# Shaping a nanobody against a Dethiobacter nucleotidyltransferase domain

This site poses a problem of mixed chemistry. Its helices expose methionine, leucine and isoleucine side chains, with charged residues among them and an acidic loop alongside. A binder has to cover the greasy surface while leaving those charges either solvated or paired.

The target was a polymerase beta nucleotidyltransferase domain-containing protein from Dethiobacter, possibly a single domain of it, and the binder was a 116-residue nanobody. All structures and binding changes here were computed, and none was measured.

Target sequence: MERMDHQANIMEIMAEAVRFGCRKEQLAEEQFLKKLLTGDVNAHSRLRYALAKGISRYLGSMDDNLESVYVYGSTMNDNAGFSSDIDLIVKVKSKNGKTRRAFEILDSFLRISYKILLADDELPIKCMLDVQLVDQRDIEQKINYGSVISSHNIVPVKVWSRETATVPA

Starting nanobody: EVQLQASGGGLVQAGGSLRLSCAASRSISVYIRMGWYRQAPGKQRELVASINLIGKTKYPDSVKGRFAISRDNAENTVYLQMNSLKPEDTAVYYCNTKTSDLREFWGQGTQVTVSS

The two are predicted to dock like this:
């Protein structure tokens, strides 16, 4: 996994997430950015949803271990703020250190890009992505975070799947 | 490509004032942060002032209370009002911007010289 390509790709994912938010809120880019800068929870939730989709598509294209990605928490409840993380459940073929490290690396570039976008390098964000890996056994046995996928209270939303990755965004 | 044109520099006596202007070219991308940096001979370039899209400003202690940054979003122009100037403020002043596609651009610079 080459570090040099991540910065440019994460910057593009961030820019695309802004455009997604503009379309969903029916706002010009300047107005959507002002909503982000003032802490509007709808703007921040839209941005985070788009980031989850973009990050998942990007890593899924390079890591055959990824099968699907689900989002839950404040992003899906339209309640994300400046410092909210993006809660992900990631279905993988094998729960291994390589995939965990890949998400940690992408998270570091994501935090840099996010602080640039908000013009605030002092934002108190330790992690932007909260990643929980599950495999097929976890899901079938409803153990670990496999139980969360079927939760009636949380209701995670699938944002990427290898089966549907051939459909244009 | 964003182009930045700075103006308003010159020679001024200590205690005097100057106002710098920097006009940014038209861009599809939004200017999320505009600012001023300076570089004196033999020193590293340092932040002097920045302002974001909603008017939040940032200053180092060396100029706080003496310098004021403002922006005109309609004209894509940023201003630096420099009051109570000291000889140590002598430097080339550069305007700078970051755009919403996360790119950074620099102007050519304008000389400010403060005589004792």
């Amino acid at each position: 996994m080459e570090r040099m390509d991540h910065q440019a790709n994460i910057m593009e994912i961030m820019a695309e997430a802004v455009r997604f938010g503009c379309r969903k809120e029916q706002l010009a880019e300047e107005q959507f950015l002002k909503k982000l800068l003032t802490g509007d929870v709808n703007a921040h939730s839209r941005l985070r949803y788009a980031l989850a989709k973009g990050i998942s598509r990007y890593l899924g294209s390079m890591d055959d271990n990824l099968e699907s990605v689900y989002v839950y928490g404040s992003t899906m409840n339209d309640n994300a703020g400046f410092s909210s993380d993006i809660d992900l459940i990631v279905k993988v073929k094998s729960k291994n250190g390589k995939t965990r490290r890949a998400f940690e690396i992408l998270d570091s570039f994501l935090r840099i890009s996010y602080k640039i976008l908000l013009a605030d390098d002092e934002l108190p964000i330790k992690c932007m992505l909260d990643v929980q890996l599950v495999d097929q056994r976890d899901i079938e046995q409803k153990i670990n975070y496999g139980s969360v996928i079927s939760s009636h209270n949380i209701v995670p939303v699938k944002v990427w799947s290898r089966e549907t990755a051939t459909v244009p965004a | 490509e964003v182009q930045l044109q700075a103006s308003g520099g010159g020679l001024v006596q200590a205690g005097g004032s100057l106002r710098l202007s920097c006009a940014a070219s038209r861009s599809i991308s939004v200017y999320i942060r505009m600012g001023w940096y300076r570089q004196a001979p033999g020193k590293q370039r340092e932040l002097v002032a920045s302002i974001n899209l909603i008017g939040k400003t940032k200053y180092p202690d060396s100029v706080k209370g003496r310098f004021a940054i403002s922006r005109d979003n309609a004209e894509n122009t940023v201003y630096l009002q420099m009051n109570s100037l000291k000889p140590e403020d002598t430097a080339v002043y550069y305007c700078n911007t970051k755009t919403s596609d996360l790119r950074e651009f620099w102007g050519q610079g304008t000389q400010v010289t403060v005589s004792s």

Numbering runs sequentially along each chain, without an antibody scheme. Swaps always refer to the nanobody. Each variant was built from, and compared with, the best design so far, called the reference.

## CDR3 and the methionine patch

The first variant combined S29P in CDR1 with D101G and L102F in CDR3. Ser29 had grazed the target's Glu29, Asp101 had no lasting contact, and Leu102 lay against a largely hydrophobic patch formed by Met11, Met14, Ser113, Ile116 and Leu117. Predicted affinity rose, and this became the reference.

Phe102 kept the leucine's partners and added Ala15, which Gly101 also brushed. Pro29 had no steady partner, while the binder's Lys98 now rested on Ile116. The broader ring may have covered the patch better, but removing a charge or stiffening CDR1 could also have contributed.

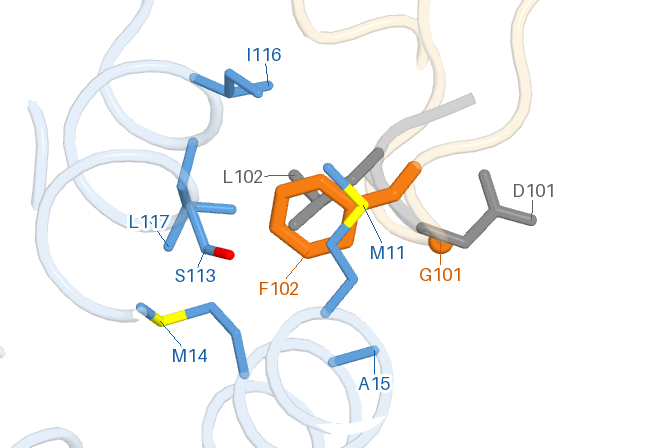
L102F and D101G beside target Met11, Met14, Ala15, Ser113, Ile116 and Leu117, with old side chains gray, new ones orange and target residues blue. Dashes in these pictures mark polar contacts in a single prediction; the text follows the consensus of the predictions, so the two can differ.

Next, S100T altered a serine that hydrogen-bonded to the target's Glu29, while F102L returned leucine to the patch. Predicted affinity fell sharply. Thr100 kept the hydrogen bond and reached Leu33, but Leu102 held only Met11 and Ile116, and Lys98 lost its contact. The binder gained a hydrogen bond from Arg33 to the Ala119 backbone and a contact from Ile54 to Thr38. This suggested a shifted fit that left the patch poorly covered, though neither swap could be blamed alone.

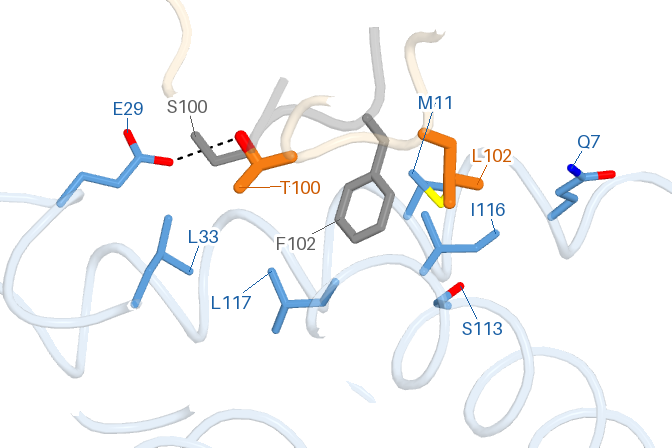
F102L and S100T, with target residues including Met11, Glu29, Leu33, Ile116 and Leu117.

## CDR2 and the neighboring helix

L53K, K56V and S100H came together. Leu53 had nestled against the target's Glu30, Lys34 and Leu37, Lys56 had lightly touched Asp120, and Ser100 had supplied the bond to Glu29. The result was a large fall in predicted affinity, and the model could not place the binder reliably. With no contacts to read, possible causes included a positive charge brought near the target's Lys34, another removed near Asp120, and a bulky ring replacing a small hydroxyl-bearing side chain.

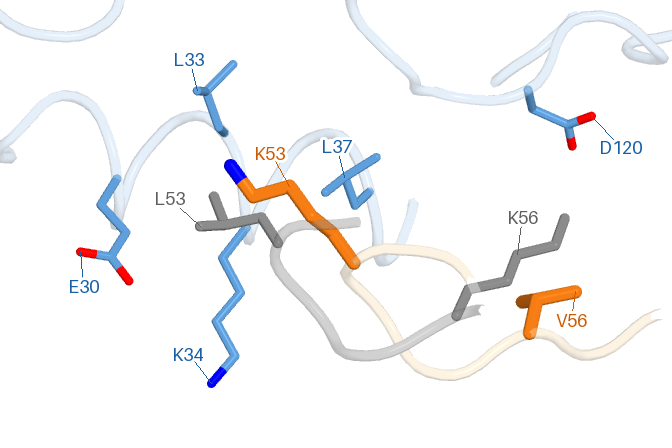
L53K and K56V near target Glu30, Leu33, Lys34, Leu37 and Asp120.

Another variant paired I54Y with F102M. Ile54 had leaned on the target's Lys34 and Leu37, and Phe102 had covered the methionine patch. Predicted affinity fell steeply, leaving no trustworthy bound arrangement. Tyrosine may have crowded the helix, or flexible methionine may have been a poor substitute for a rigid ring.

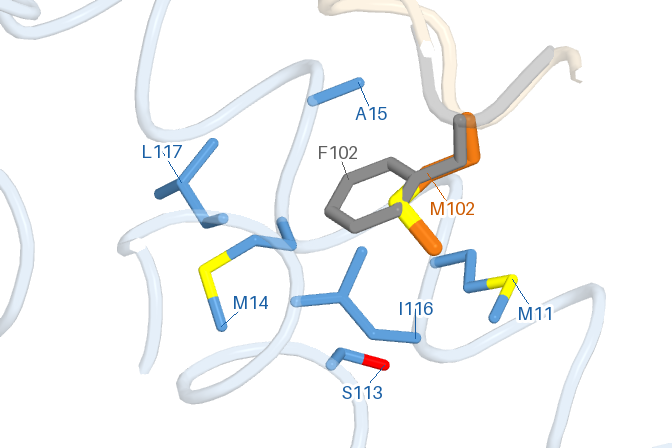
F102M laid onto the earlier design's pose, among target Met11, Met14, Ala15, Ser113, Ile116 and Leu117.

L53V and F102L shrank the side chains facing the target's Glu30, Lys34 and Leu37 on one side and the methionine patch on the other. Predicted affinity fell far below the reference, and the docking was uncertain. Both replacements were hydrophobic, so reach and shape probably mattered as well as greasiness.

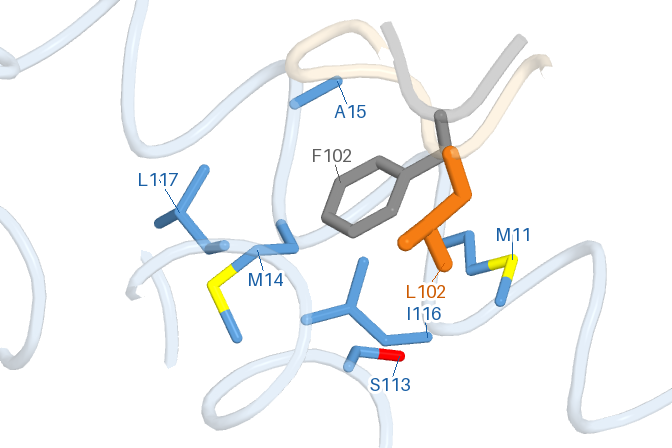
F102L superposed on the earlier design's pose, with target Met11, Met14, Ala15, Ser113, Ile116 and Leu117.

## CDR3 and its flanking contacts

G101S added a side chain where glycine had skimmed the target's Ala15, and F102D put a carboxylate in place of the ring on the patch. Predicted affinity fell. Asp102 retained only Ile116, and Ser101 brushed Met11 and Ile116. The binder's Ser100 traded its Glu29 bond for contact with Leu117, Ile32 moved from Leu117 to Leu37, Ile54 reached Thr38, and Lys98 left Ile116. A short, charged side chain is costly to bury, which probably encouraged this rearrangement.

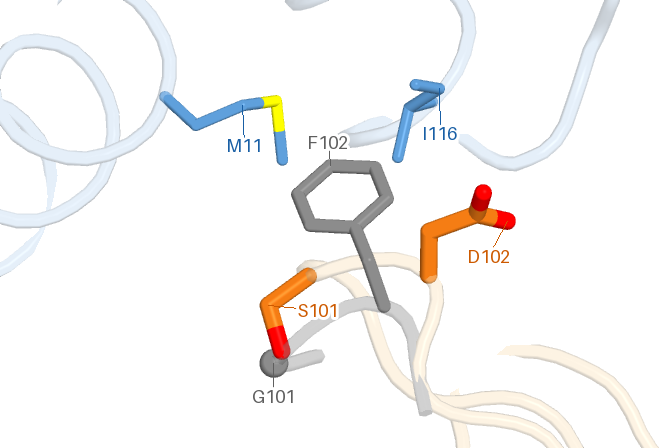
F102D and G101S near target Met11 and Ile116, with the old binder laid onto the new pose.

V30K, N52M and K98L changed a residue in each CDR. Val30 had sat against the target's Glu29, Glu30 and Leu33; Asn52 had grazed Leu37, Leu118 and Ala119; and Lys98 had rested on Ile116. Predicted affinity fell heavily, and no dependable complex emerged. Lysine might seem suited to the glutamates, but it may have sacrificed valine's compact fit against Leu33. The other swaps left the cause unresolved.

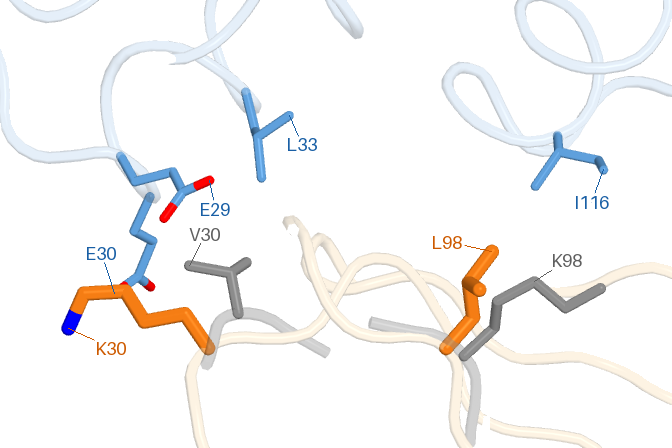
V30K and K98L alongside target Glu29, Glu30, Leu33 and Ile116.

L53I moved the branch point of the leucine touching the target's Glu30, Lys34 and Leu37, while F102Y added a hydroxyl to the ring on the patch. Conservative as both looked, predicted affinity fell a long way, and the binder's position could not be established. A hydroxyl buried without a partner, or a poorer fit on the helix, could have been responsible.

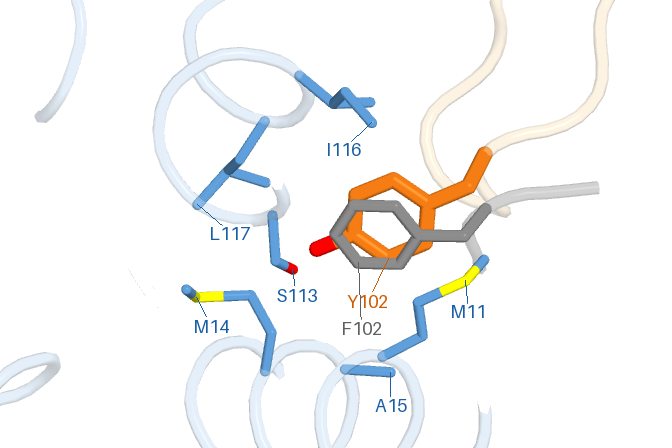
F102Y facing target Met11, Met14, Ala15, Ser113, Ile116 and Leu117.

K98D reversed the charge next to the target's Ile116, and F102S replaced the ring spanning the patch with a small polar group. A large fall in predicted affinity followed. Asp98 still met Ile116 and the binder's Ile32 gained Leu33, but Ser102 reached only Met11. Uncovering the hydrophobic surface was a likely cost, perhaps compounded by the new carboxylate.

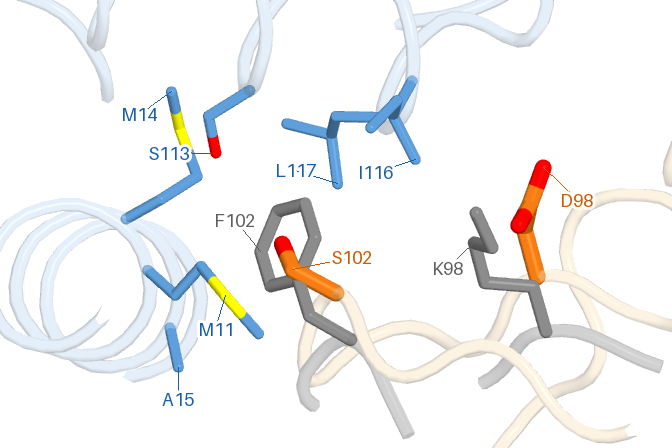
F102S and K98D with target Met11, Met14, Ala15, Ser113, Ile116 and Leu117.

## The helix from Glu29 to Leu37

V30K was tried again, now with L53T. Between them, the original valine and leucine had covered the target's Glu29, Glu30, Leu33, Lys34 and Leu37. Predicted affinity fell sharply, with no convincing placement of the binder. Both swaps added polarity, plausibly weakening contact with the leucines and the hydrocarbon stems of the charged residues.

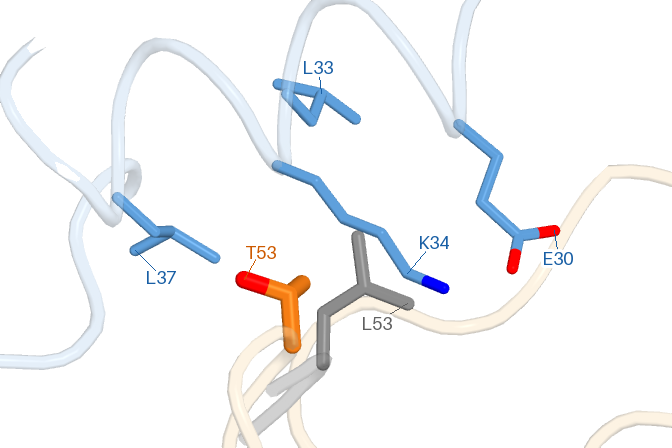
L53T laid onto the earlier design's pose, beside target Glu30, Leu33, Lys34 and Leu37.

L53I returned alongside K56R and G101V. Leu53 had contacted the target's Glu30, Lys34 and Leu37, while Lys56 and Gly101 had only skimmed Asp120 and Ala15, respectively. Again the fall in predicted affinity was large. Ile53 lost Leu37, and the binder's Val30 lost Leu33. Arg56 brushed Leu37 instead of Asp120, and Val101 grazed Ala15 and Arg19. Looser packing against the helix's leucines was a plausible cause, although valine could also have strained the CDR3 backbone.

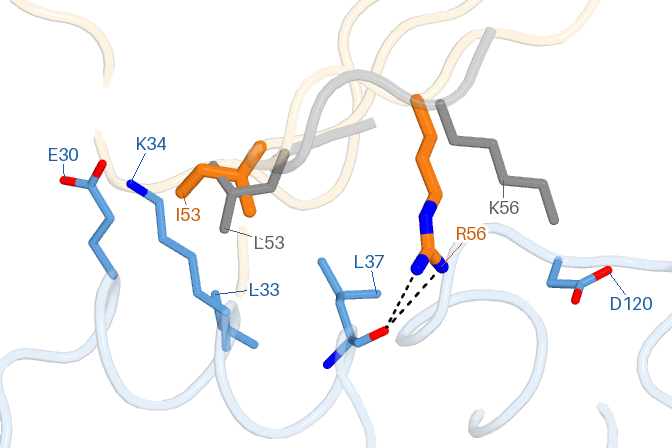
L53I and K56R near target Glu30, Leu33, Lys34, Leu37 and Asp120.

## Around Ile116 and the acidic loop

I28D changed a CDR1 residue with no steady target contact, and K98I changed the lysine resting on the target's Ile116. Predicted affinity rose, making this the new reference. Asp28 likewise had no lasting partner, and Ile98 stayed on Ile116, so the swapped residues' contacts did not explain the gain. Isoleucine may have suited its hydrophobic neighbor better than lysine did, but a contribution from Asp28 could not be excluded.

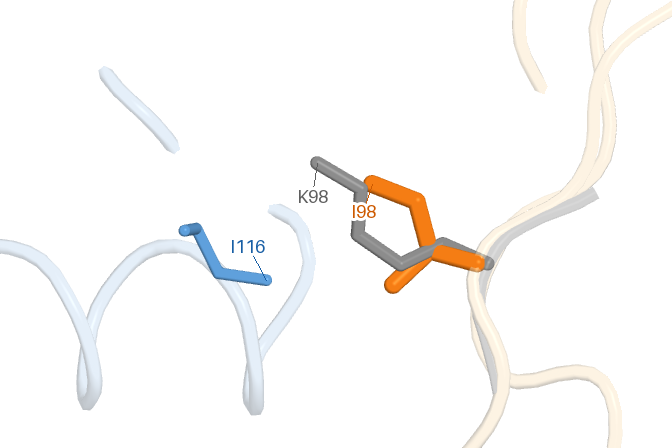
K98I next to the target's Ile116.

V30Y and R33K were then made in CDR1. In this reference, Val30 touched the target's Glu29, Glu30 and Leu33, while Arg33 lay against Ala119 and formed a salt bridge with Asp121. Predicted affinity fell substantially. Tyr30 kept the glutamates but missed Leu33, and Lys33 kept Ala119 without the salt bridge. Either loss might have mattered; tyrosine was perhaps too bulky to sit where valine had.

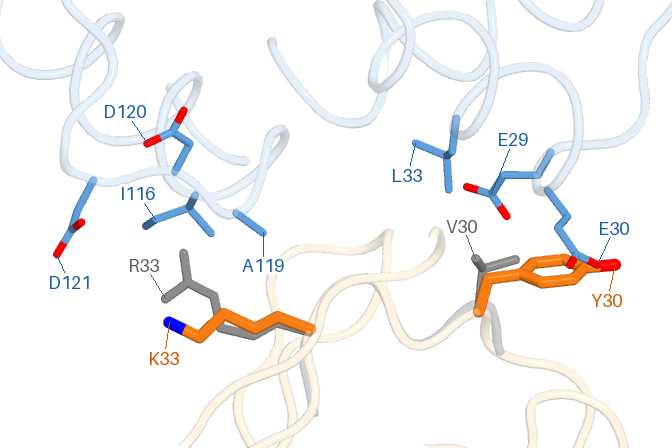
V30Y and R33K, with target residues including Glu29, Glu30, Leu33, Ala119 and Asp121.

I98Y placed a ring where isoleucine had met the target's Ile116, while F102L removed the ring from the methionine patch. Predicted affinity held about level, and the reference was retained. Tyr98 touched Ile116, and Leu102 kept Met11, Met14 and Leu117. The binder's Ile32 also gained Leu33, and Ser100 made a packing contact with Glu29. These contacts or the larger Tyr98 may have offset the smaller leucine. Phenylalanine at 102 was therefore not indispensable in every setting.

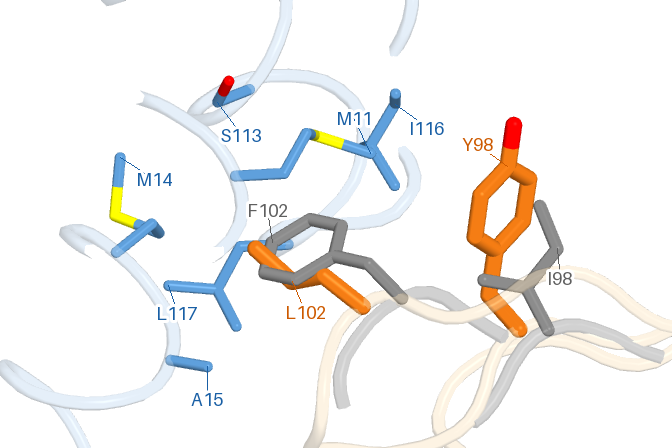
F102L and I98Y with target Met11, Met14, Ala15, Ser113, Ile116 and Leu117.

I32V shortened a side chain lying on the target's Ile116 and Leu117, and R33Y replaced the arginine that touched Ala119 and paired with Asp121. Predicted affinity rose, and both swaps were kept. Val32 made only light contact with Leu33, Ile116, Leu117 and Ala119. Tyr33 stayed on Ala119, and the binder's Lys58 gained a salt bridge with Glu122. That pairing may have compensated for the missing arginine, whose charge was evidently not essential. The two swaps' contributions could not be separated.

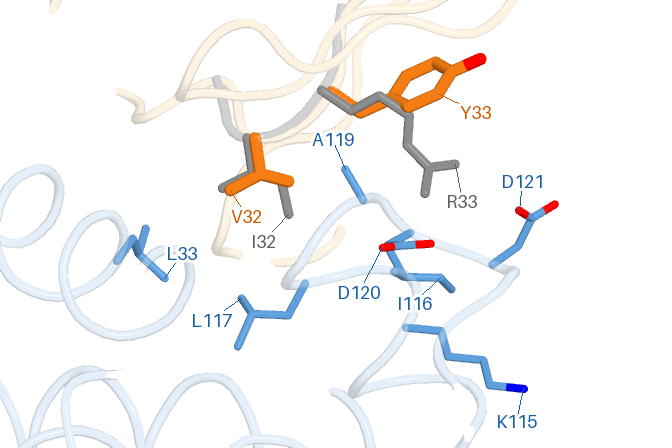
I32V and R33Y, with target residues including Leu33, Ile116, Leu117, Ala119 and Asp121.

## What this target wants from a binder

The I32V/R33Y variant was the best overall, with a confidently modelled interface and predicted affinity far above the start. It carried I28D, S29P, I32V, R33Y, K98I, D101G and L102F.

Final nanobody: EVQLQASGGGLVQAGGSLRLSCAASRSDPVYVYMGWYRQAPGKQRELVASINLIGKTKYPDSVKGRFAISRDNAENTVYLQMNSLKPEDTAVYYCNTITSGFREFWGQGTQVTVSS

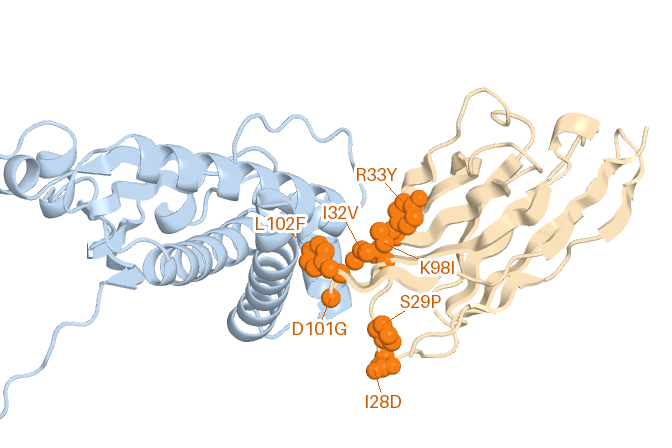
The whole final complex, with the target pale blue, the binder pale orange and side chains that differ from the start as orange spheres.

The predictions favored a large hydrophobic residue at binder position 102, with phenylalanine covering Met11, Met14, Ala15, Ser113, Ile116 and Leu117. Beside it they favored glycine at 101, a small hydrogen-bond donor at 100 for Glu29, and an uncharged residue such as Ile98 against Ile116.

On the helix bearing Leu33 and Leu37, they favored the binder's compact aliphatic Val30, Leu53 and Ile54. Every variant that changed one of these had much lower predicted affinity. At the acidic loop, the best design placed Tyr33 on Ala119 and paired Lys56 with Asp120 and Lys58 with Asp121 and Glu122.

The predictions argued against polar or charged residues at 102, charge or bulk at 30, and even conservative replacements at 53. Because every swap came with others, these preferences describe combinations more securely than single residues. Together they favored closely fitted hydrophobic side chains on the helices and positive charges facing the acidic loop.